# Shaping a nanobody against a Halobellus helix-hairpin-helix protein

An arginine projects from a helix of our target, a helix-hairpin-helix domain-containing protein from Halobellus, beside a stretch of acidic surface. The starting nanobody surrounds it with aromatic and polar side chains. Every gain, loss and tie described here is a computational estimate, as is every structure.

Target sequence: MTDAESDPAEQEIEGISGLGPTYNDRLAAAGIDTLGSLADSDPTDIAAAANVTENKAQDWIDRANELVREQRSTT

Starting nanobody: QVQLQESGGGLVQAGGSLRLSCAVSGIPASRAITYWYRQAPGKQRELVAIINSYSSTRYADSAKGRFTISRDNTKNTVYLQMDNLKPEDTAVYYCNAFARLRDYWGQGTQVTVSS

Backbone model:
Amino acid sequence: MTDAESDPAEQEIEGISGLGPTYNDRLAAAGIDTLGSLADSDPTDIAAAANVTENKAQDWIDRANELVREQRSTT
Amino acid sequence: QVQLQESGGGLVQAGGSLRLSCAVSGIPASRAITYWYRQAPGKQRELVAIINSYSSTRYADSAKGRFTISRDNTKNTVYLQMDNLKPEDTAVYYCNAFARLRDYWGQGTQVTVSS
């Protein structure tokens, strides 16, 4: 558990659609294990780490950013 | 440092058109989710349009069919084309980018639609 529980950027990436256990494990091995770390990543790096297309990687990055924005303070 | 600068506002007759520009610096606009908002005097700021990093778009009901959001990645600029403008479209229009866990806002550009 992180010490930033109220910051959605510190949440695990398991809530992202299409990002199942295998991809989660690959990204975690590359140090990408929170919404914040995924949101702040280069899609080329994510594509390489998870062995997916850059389009899929960018979709995950967009979803991570959206989730953080939605949870931080939006009405 | 990420900065957004709106331009293209002005005075226009009802039924007319304007194109707003949001020049993005400090990051590629293709790495951000970009929003257009507007705020009329005495009203809450409201969402108008969204473009994501894939150029997928969404619009508020008030904008559908009249406004088009787009991005030119070579100019690092997001646009809002506004057609068939009505007096109720009068507002300050703001671009907002969300990227790398941060919101960035422009200073706004005034659009005034006269009847």

That arginine is target R69. Numbering runs sequentially along each chain, with no antibody scheme. Every change is in the binder, and each mutant is built on and compared with the reference, the best design so far, which is replaced only when a mutant beats it.

1. Does the binder attach better after F to Y at position 98, a CDR3 residue lying against target N65 and R69? No, it is predicted to attach about as before, and F stays. The mutant cannot be placed reliably, so the added hydroxyl's role is unknown.

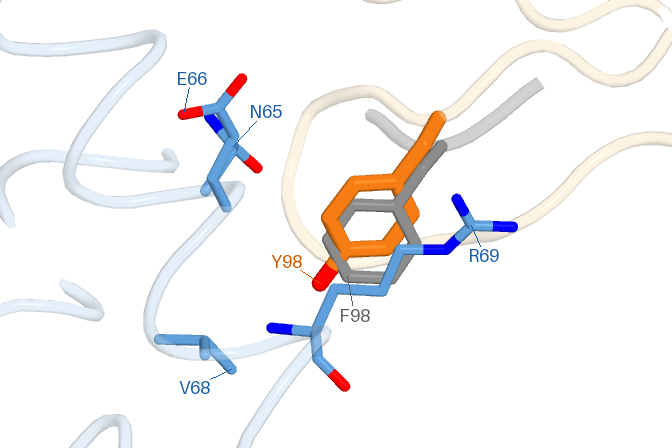
F to Y at position 98, with the old side chain gray, the new one orange, and target N65, E66, V68 and R69 blue. Throughout, dashed lines are the polar contacts of just the one model drawn; some don't hold up in repeat predictions, and the text doesn't count them.

2. In CDR2, S53 hydrogen-bonds to target Q58 and D62. Would S to Y at position 53 mature affinity? No, predicted affinity erodes. The binding geometry is uncertain, but a large ring may not fit where serine does.

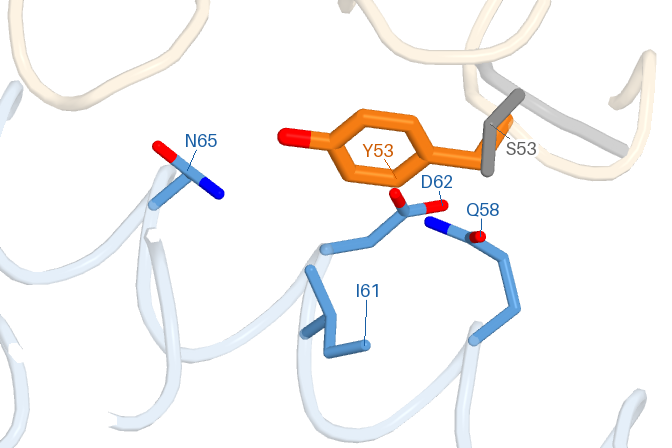
S to Y at position 53, overlaid on the reference pose near target Q58 and D62.

3. With S to K at position 53, replacing the same partner of target Q58 and D62, would the binder hold more firmly? No, less firmly, by prediction. No dependable structure emerges; lysine could complement aspartate's charge, but may be too long here.

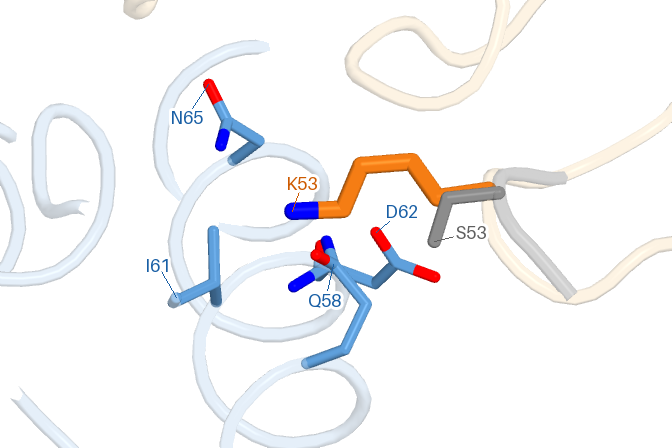
S to K at position 53, overlaid near target Q58, D62 and N65.

4. Binder Y35 and D103 bond to target R69, S53 bonds to target Q58 and D62, and N52 grazes that aspartate. Do Y to F at position 35, N to D at 52, S to D at 53 and D to R at 103 together compromise recognition? Yes, computed recognition suffers. Placement is unresolved and no change is isolated, though each new charge could face a like charge on the target.

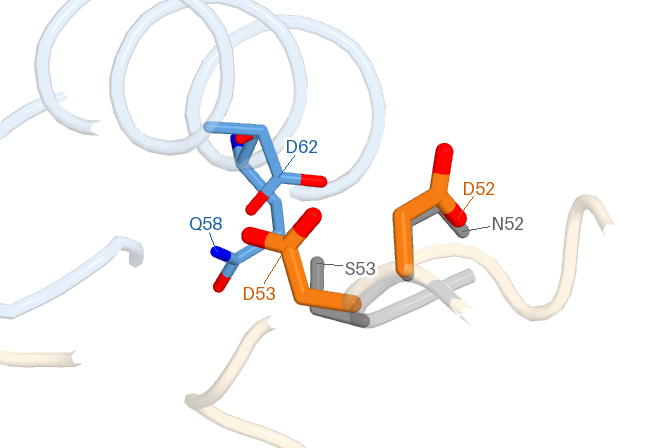
S to D at 53 and N to D at 52, overlaid near target Q58 and D62.

5. In CDR1, I33 rests on target E66. Can you say whether I to Y at position 33 improves attachment? No, the mutant is predicted to attach less well. Its contacts are unclear, though the ring may be too bulky.

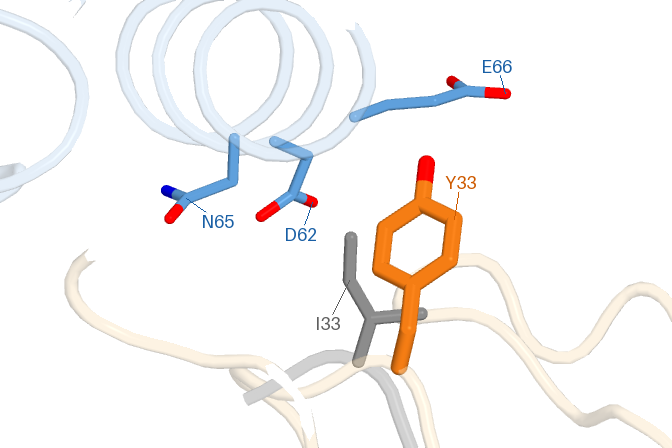
I to Y at position 33, with target D62, N65 and E66.

6. Would S to L at position 53, beside target Q58 and D62, count as affinity-maturing? No, modelled affinity falls. There is no trustworthy pose, but leucine adds bulk and cannot make serine's side-chain hydrogen bonds.

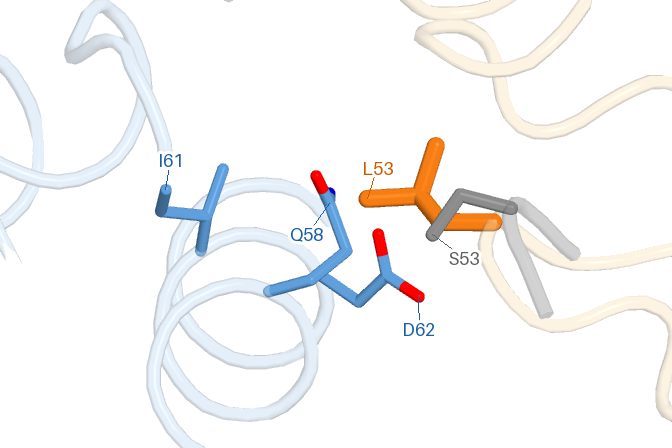
S to L at position 53, overlaid near target Q58, I61 and D62.

7. Binder N96 and D103 bond to target R69, A99 brushes target N65, and L101 nestles against target G36, A39 and V68. Would N to D at position 96, A to P at 99, L to G at 101 and D to Y at 103 tighten the hold? No, the predicted hold loosens. Losing a hydrophobic anchor and a salt bridge could each matter, but no reliable structure settles it.

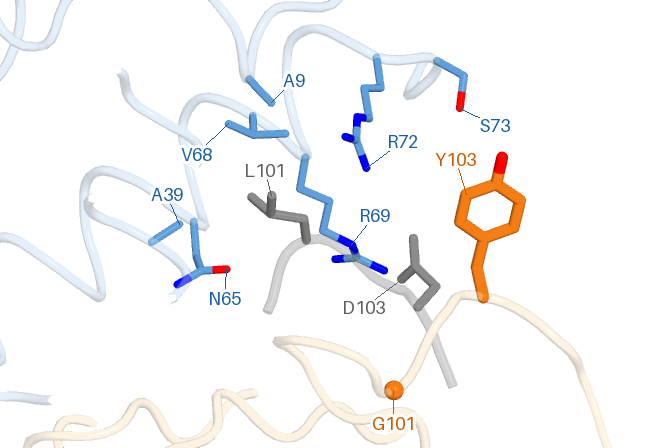
L to G at 101 and D to Y at 103, overlaid near target A39, V68 and R69.

8. Does D to F at position 103 alone, replacing the salt-bridge partner of target R69, compromise recognition? Yes, it is predicted to. The arrangement is uncertain, but the missing negative charge is a plausible cause.

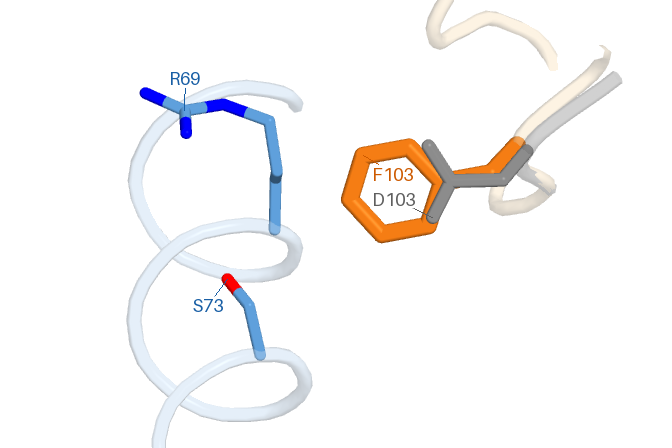
D to F at position 103, with target R69 and S73.

9. Binder R31 pairs with target D42, S53 meets target Q58 and D62, F98 meets target N65 and R69, and R102 has no lasting partner. Is attachment better after R to K at position 31, S to A at 53, F to L at 98 and R to P at 102? No, computed attachment is poorer. With simultaneous changes and no settled pose, we cannot assign the loss.

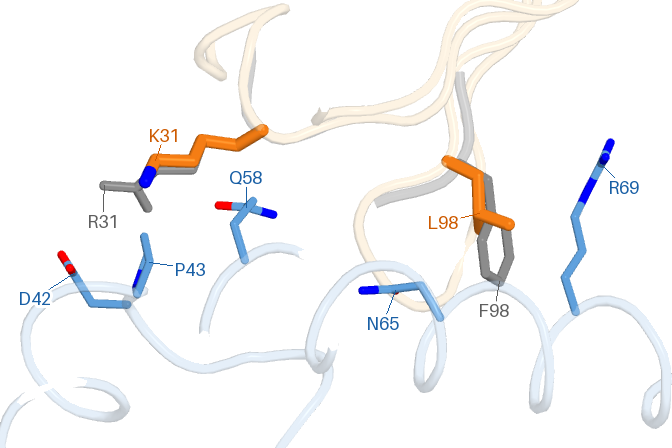
F to L at 98 and R to K at 31, overlaid near target D42, P43, N65 and R69.

10. Would S to R at position 53, facing target Q58 and D62, mature affinity? No, expected affinity drops. The geometry again stays unresolved, but aromatic, aliphatic and basic replacements all lose here, suggesting that space is limited.

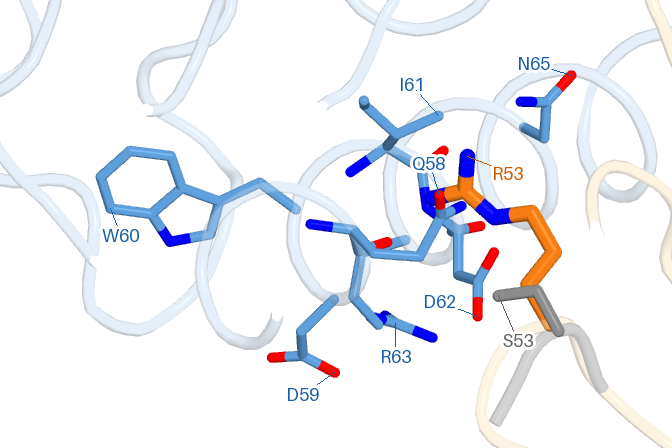
S to R at position 53, overlaid near target Q58, D59 and D62.

11. Binder N52 only skims target D62. Given N to Y at position 52, would the binder hold more firmly? Yes, it is predicted to, and this mutant becomes the reference. Y52 lies against target E66 and hydrogen-bonds to it, while L101's backbone loses its bond to target R72. Tyrosine probably reaches an acid that asparagine cannot.

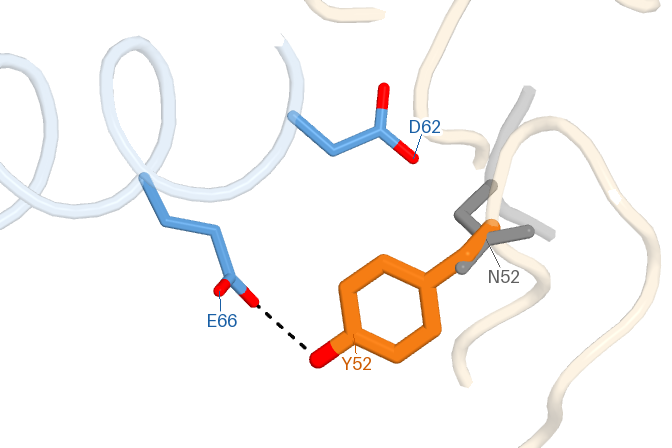
N to Y at position 52, with target D62 and E66.

12. Does F to L at position 98, removing the ring against target N65 and R69, compromise recognition? No, predicted recognition improves greatly, and L98 joins Y52 in the reference. Leucine keeps both neighbours and adds target E66. Binder Y35 also bonds to that glutamate, and binder Y54 meets target D62. The smaller side chain may let the surfaces settle together.

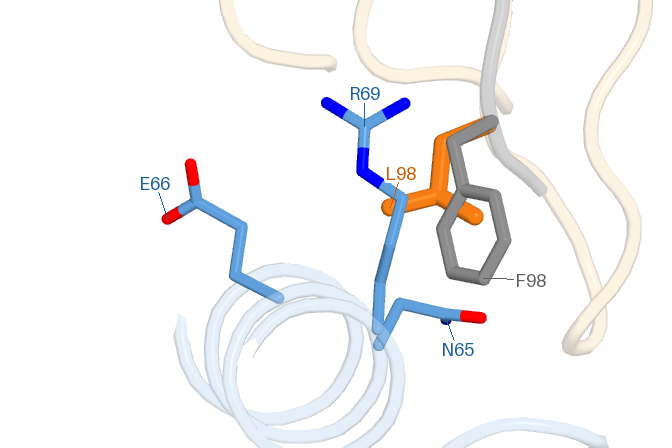
F to L at position 98, with target N65, E66 and R69.

13. Does the binder attach better after L to Y at position 101, on the patch formed by target G36, A39 and V68? No, modelled attachment is far worse. Tyrosine keeps those contacts and reaches target A9, but binder Y35 loses its bonds to target E66 and R69, and binder L98 leaves E66. A larger, polar-tipped residue on this nonpolar patch may shift the binder.

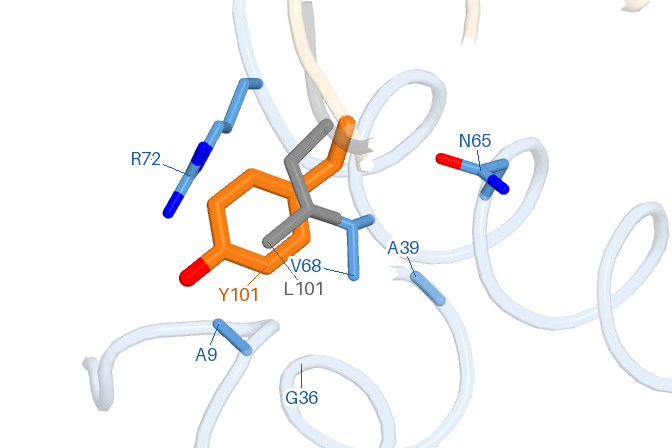
L to Y at position 101, with target A9, G36, A39 and V68.

14. Binder Y54 covers target Q58, D59 and D62, N96 and L98 meet target R69, and R100 pairs with target D40. Would Y to M at position 54, N to Y at 96, L to T at 98 and R to H at 100 mature affinity? No, predicted affinity erodes sharply. Y96 and H100 still make hydrogen bonds, but M54 leaves the aspartates, T98 hardly reaches the target, and the salt bridges to target D40 and R69 vanish. Any of these losses could contribute.

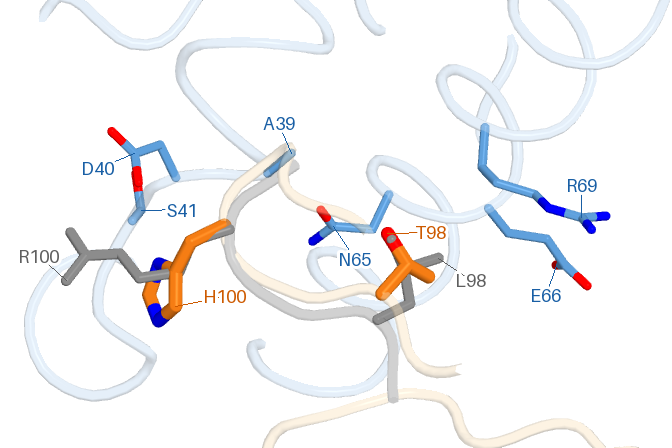
R to H at 100 and L to T at 98, with target D40, N65 and R69.

15. Binder Y35 hydrogen-bonds to target E66 and R69. Would Y to F at position 35 give a firmer hold? No, the computed hold is about as before, and Y stays. The bonds go, as does binder L98's contact with target E66, but the ring still leans on R69, suggesting that it matters more than the hydroxyl.

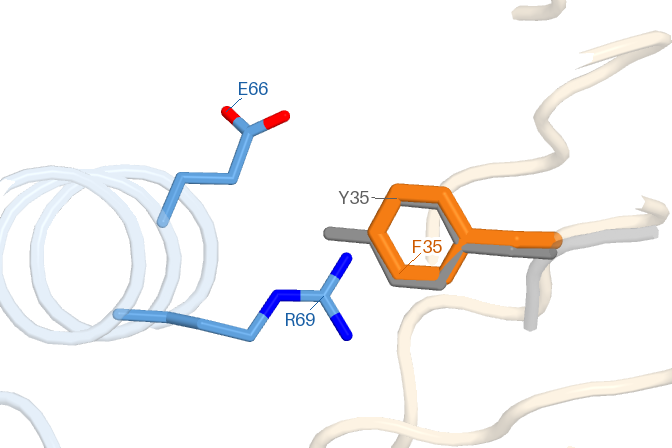
Y to F at position 35, with target E66 and R69.

16. Binder I33 now rests on target D62 and E66. Does I to N at position 33 compromise recognition? Yes, predicted recognition declines. Asparagine bonds to the backbone of target D62 but leaves E66, which pairs with binder R58, while binder Y54 slips off target D59 and D62. The new polar contacts apparently do not repay the lost packing.

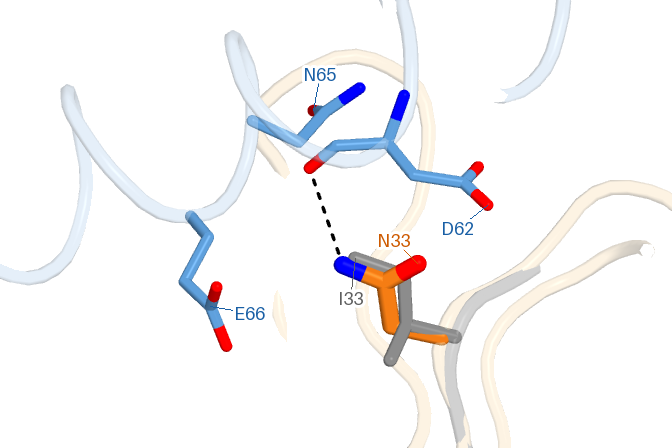
I to N at position 33, with target D62, N65 and E66.

17. Binder P28 has no regular partner, S30 and A99 graze target Q58 and N65 respectively, and S53 bonds to target D62. Is attachment better after P to S at position 28, S to N at 30, S to G at 53 and A to F at 99? Yes, predicted attachment improves, and all four enter the reference. G53 keeps its backbone bond to target D62, while the other three touch little or nothing. The backbones of binder R31 and Y54 gain bonds to target Q58 and D62 respectively, though bonds to target D59 and from binder Y35 to E66 disappear. Glycine may allow a closer approach, but its effect is not isolated.

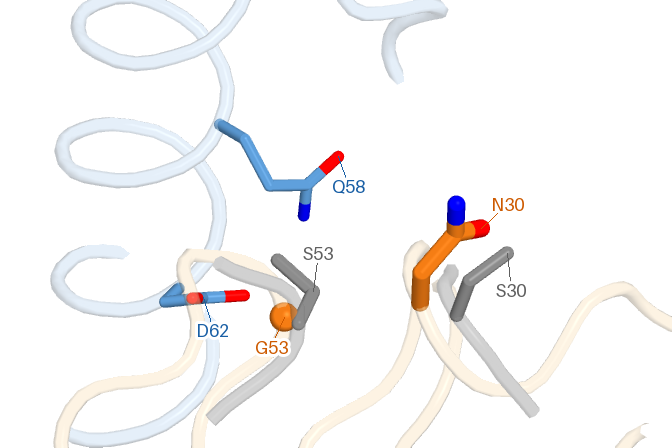
S to G at 53 and S to N at 30, with target Q58 and D62.

18. Would L to F at position 101, now against target A39, N65 and V68, mature affinity? No, computed affinity erodes. The ring also reaches target A9, L35, G36 and A64, but binder framework residue Y37 loses its bond to target R69. The extra bulk may disturb the fit despite touching more.

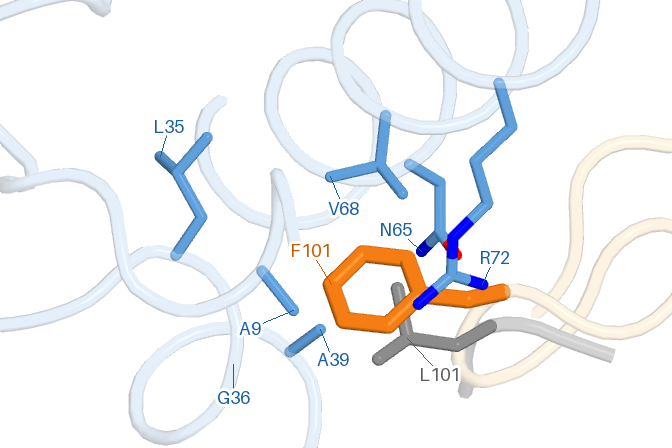
L to F at position 101, with target A9, L35, A39 and V68.

The best design is mutant 17, predicted to bind far better than the start. It carries the new residues S28, N30, Y52, G53, L98 and F99.

Final sequence: QVQLQESGGGLVQAGGSLRLSCAVSGISANRAITYWYRQAPGKQRELVAIIYGYSSTRYADSAKGRFTISRDNTKNTVYLQMDNLKPEDTAVYYCNALFRLRDYWGQGTQVTVSS

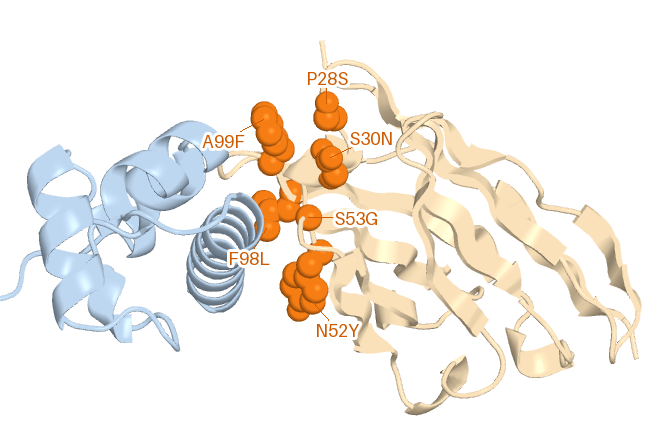
The final complex, with the target pale blue, the binder pale orange and side chains that differ from the start as orange spheres.

So what does this target want? Around target R69, the predictions favor an acid at binder position 103, an aromatic ring at 35 and leucine at 98, alongside hydrogen bonds from binder Y37 and N96. The nonpolar patch at target A39 and V68 suits leucine at 101, whose backbone bonds to target N65. Target D62 and E66 suit isoleucine at 33, tyrosines at 52 and 54, and glycine or serine at 53, where the binder's backbone does some of the bonding. Binder R31, R58 and R100 meet target D42, E66 and D40 respectively, though none is tested alone.

The predictions argue against large side chains at 53, aromatic rings at 101, tyrosine or asparagine at 33, and giving up the negative charge at 103. On this surface they tend to favor a close fit over a longer list of contacts.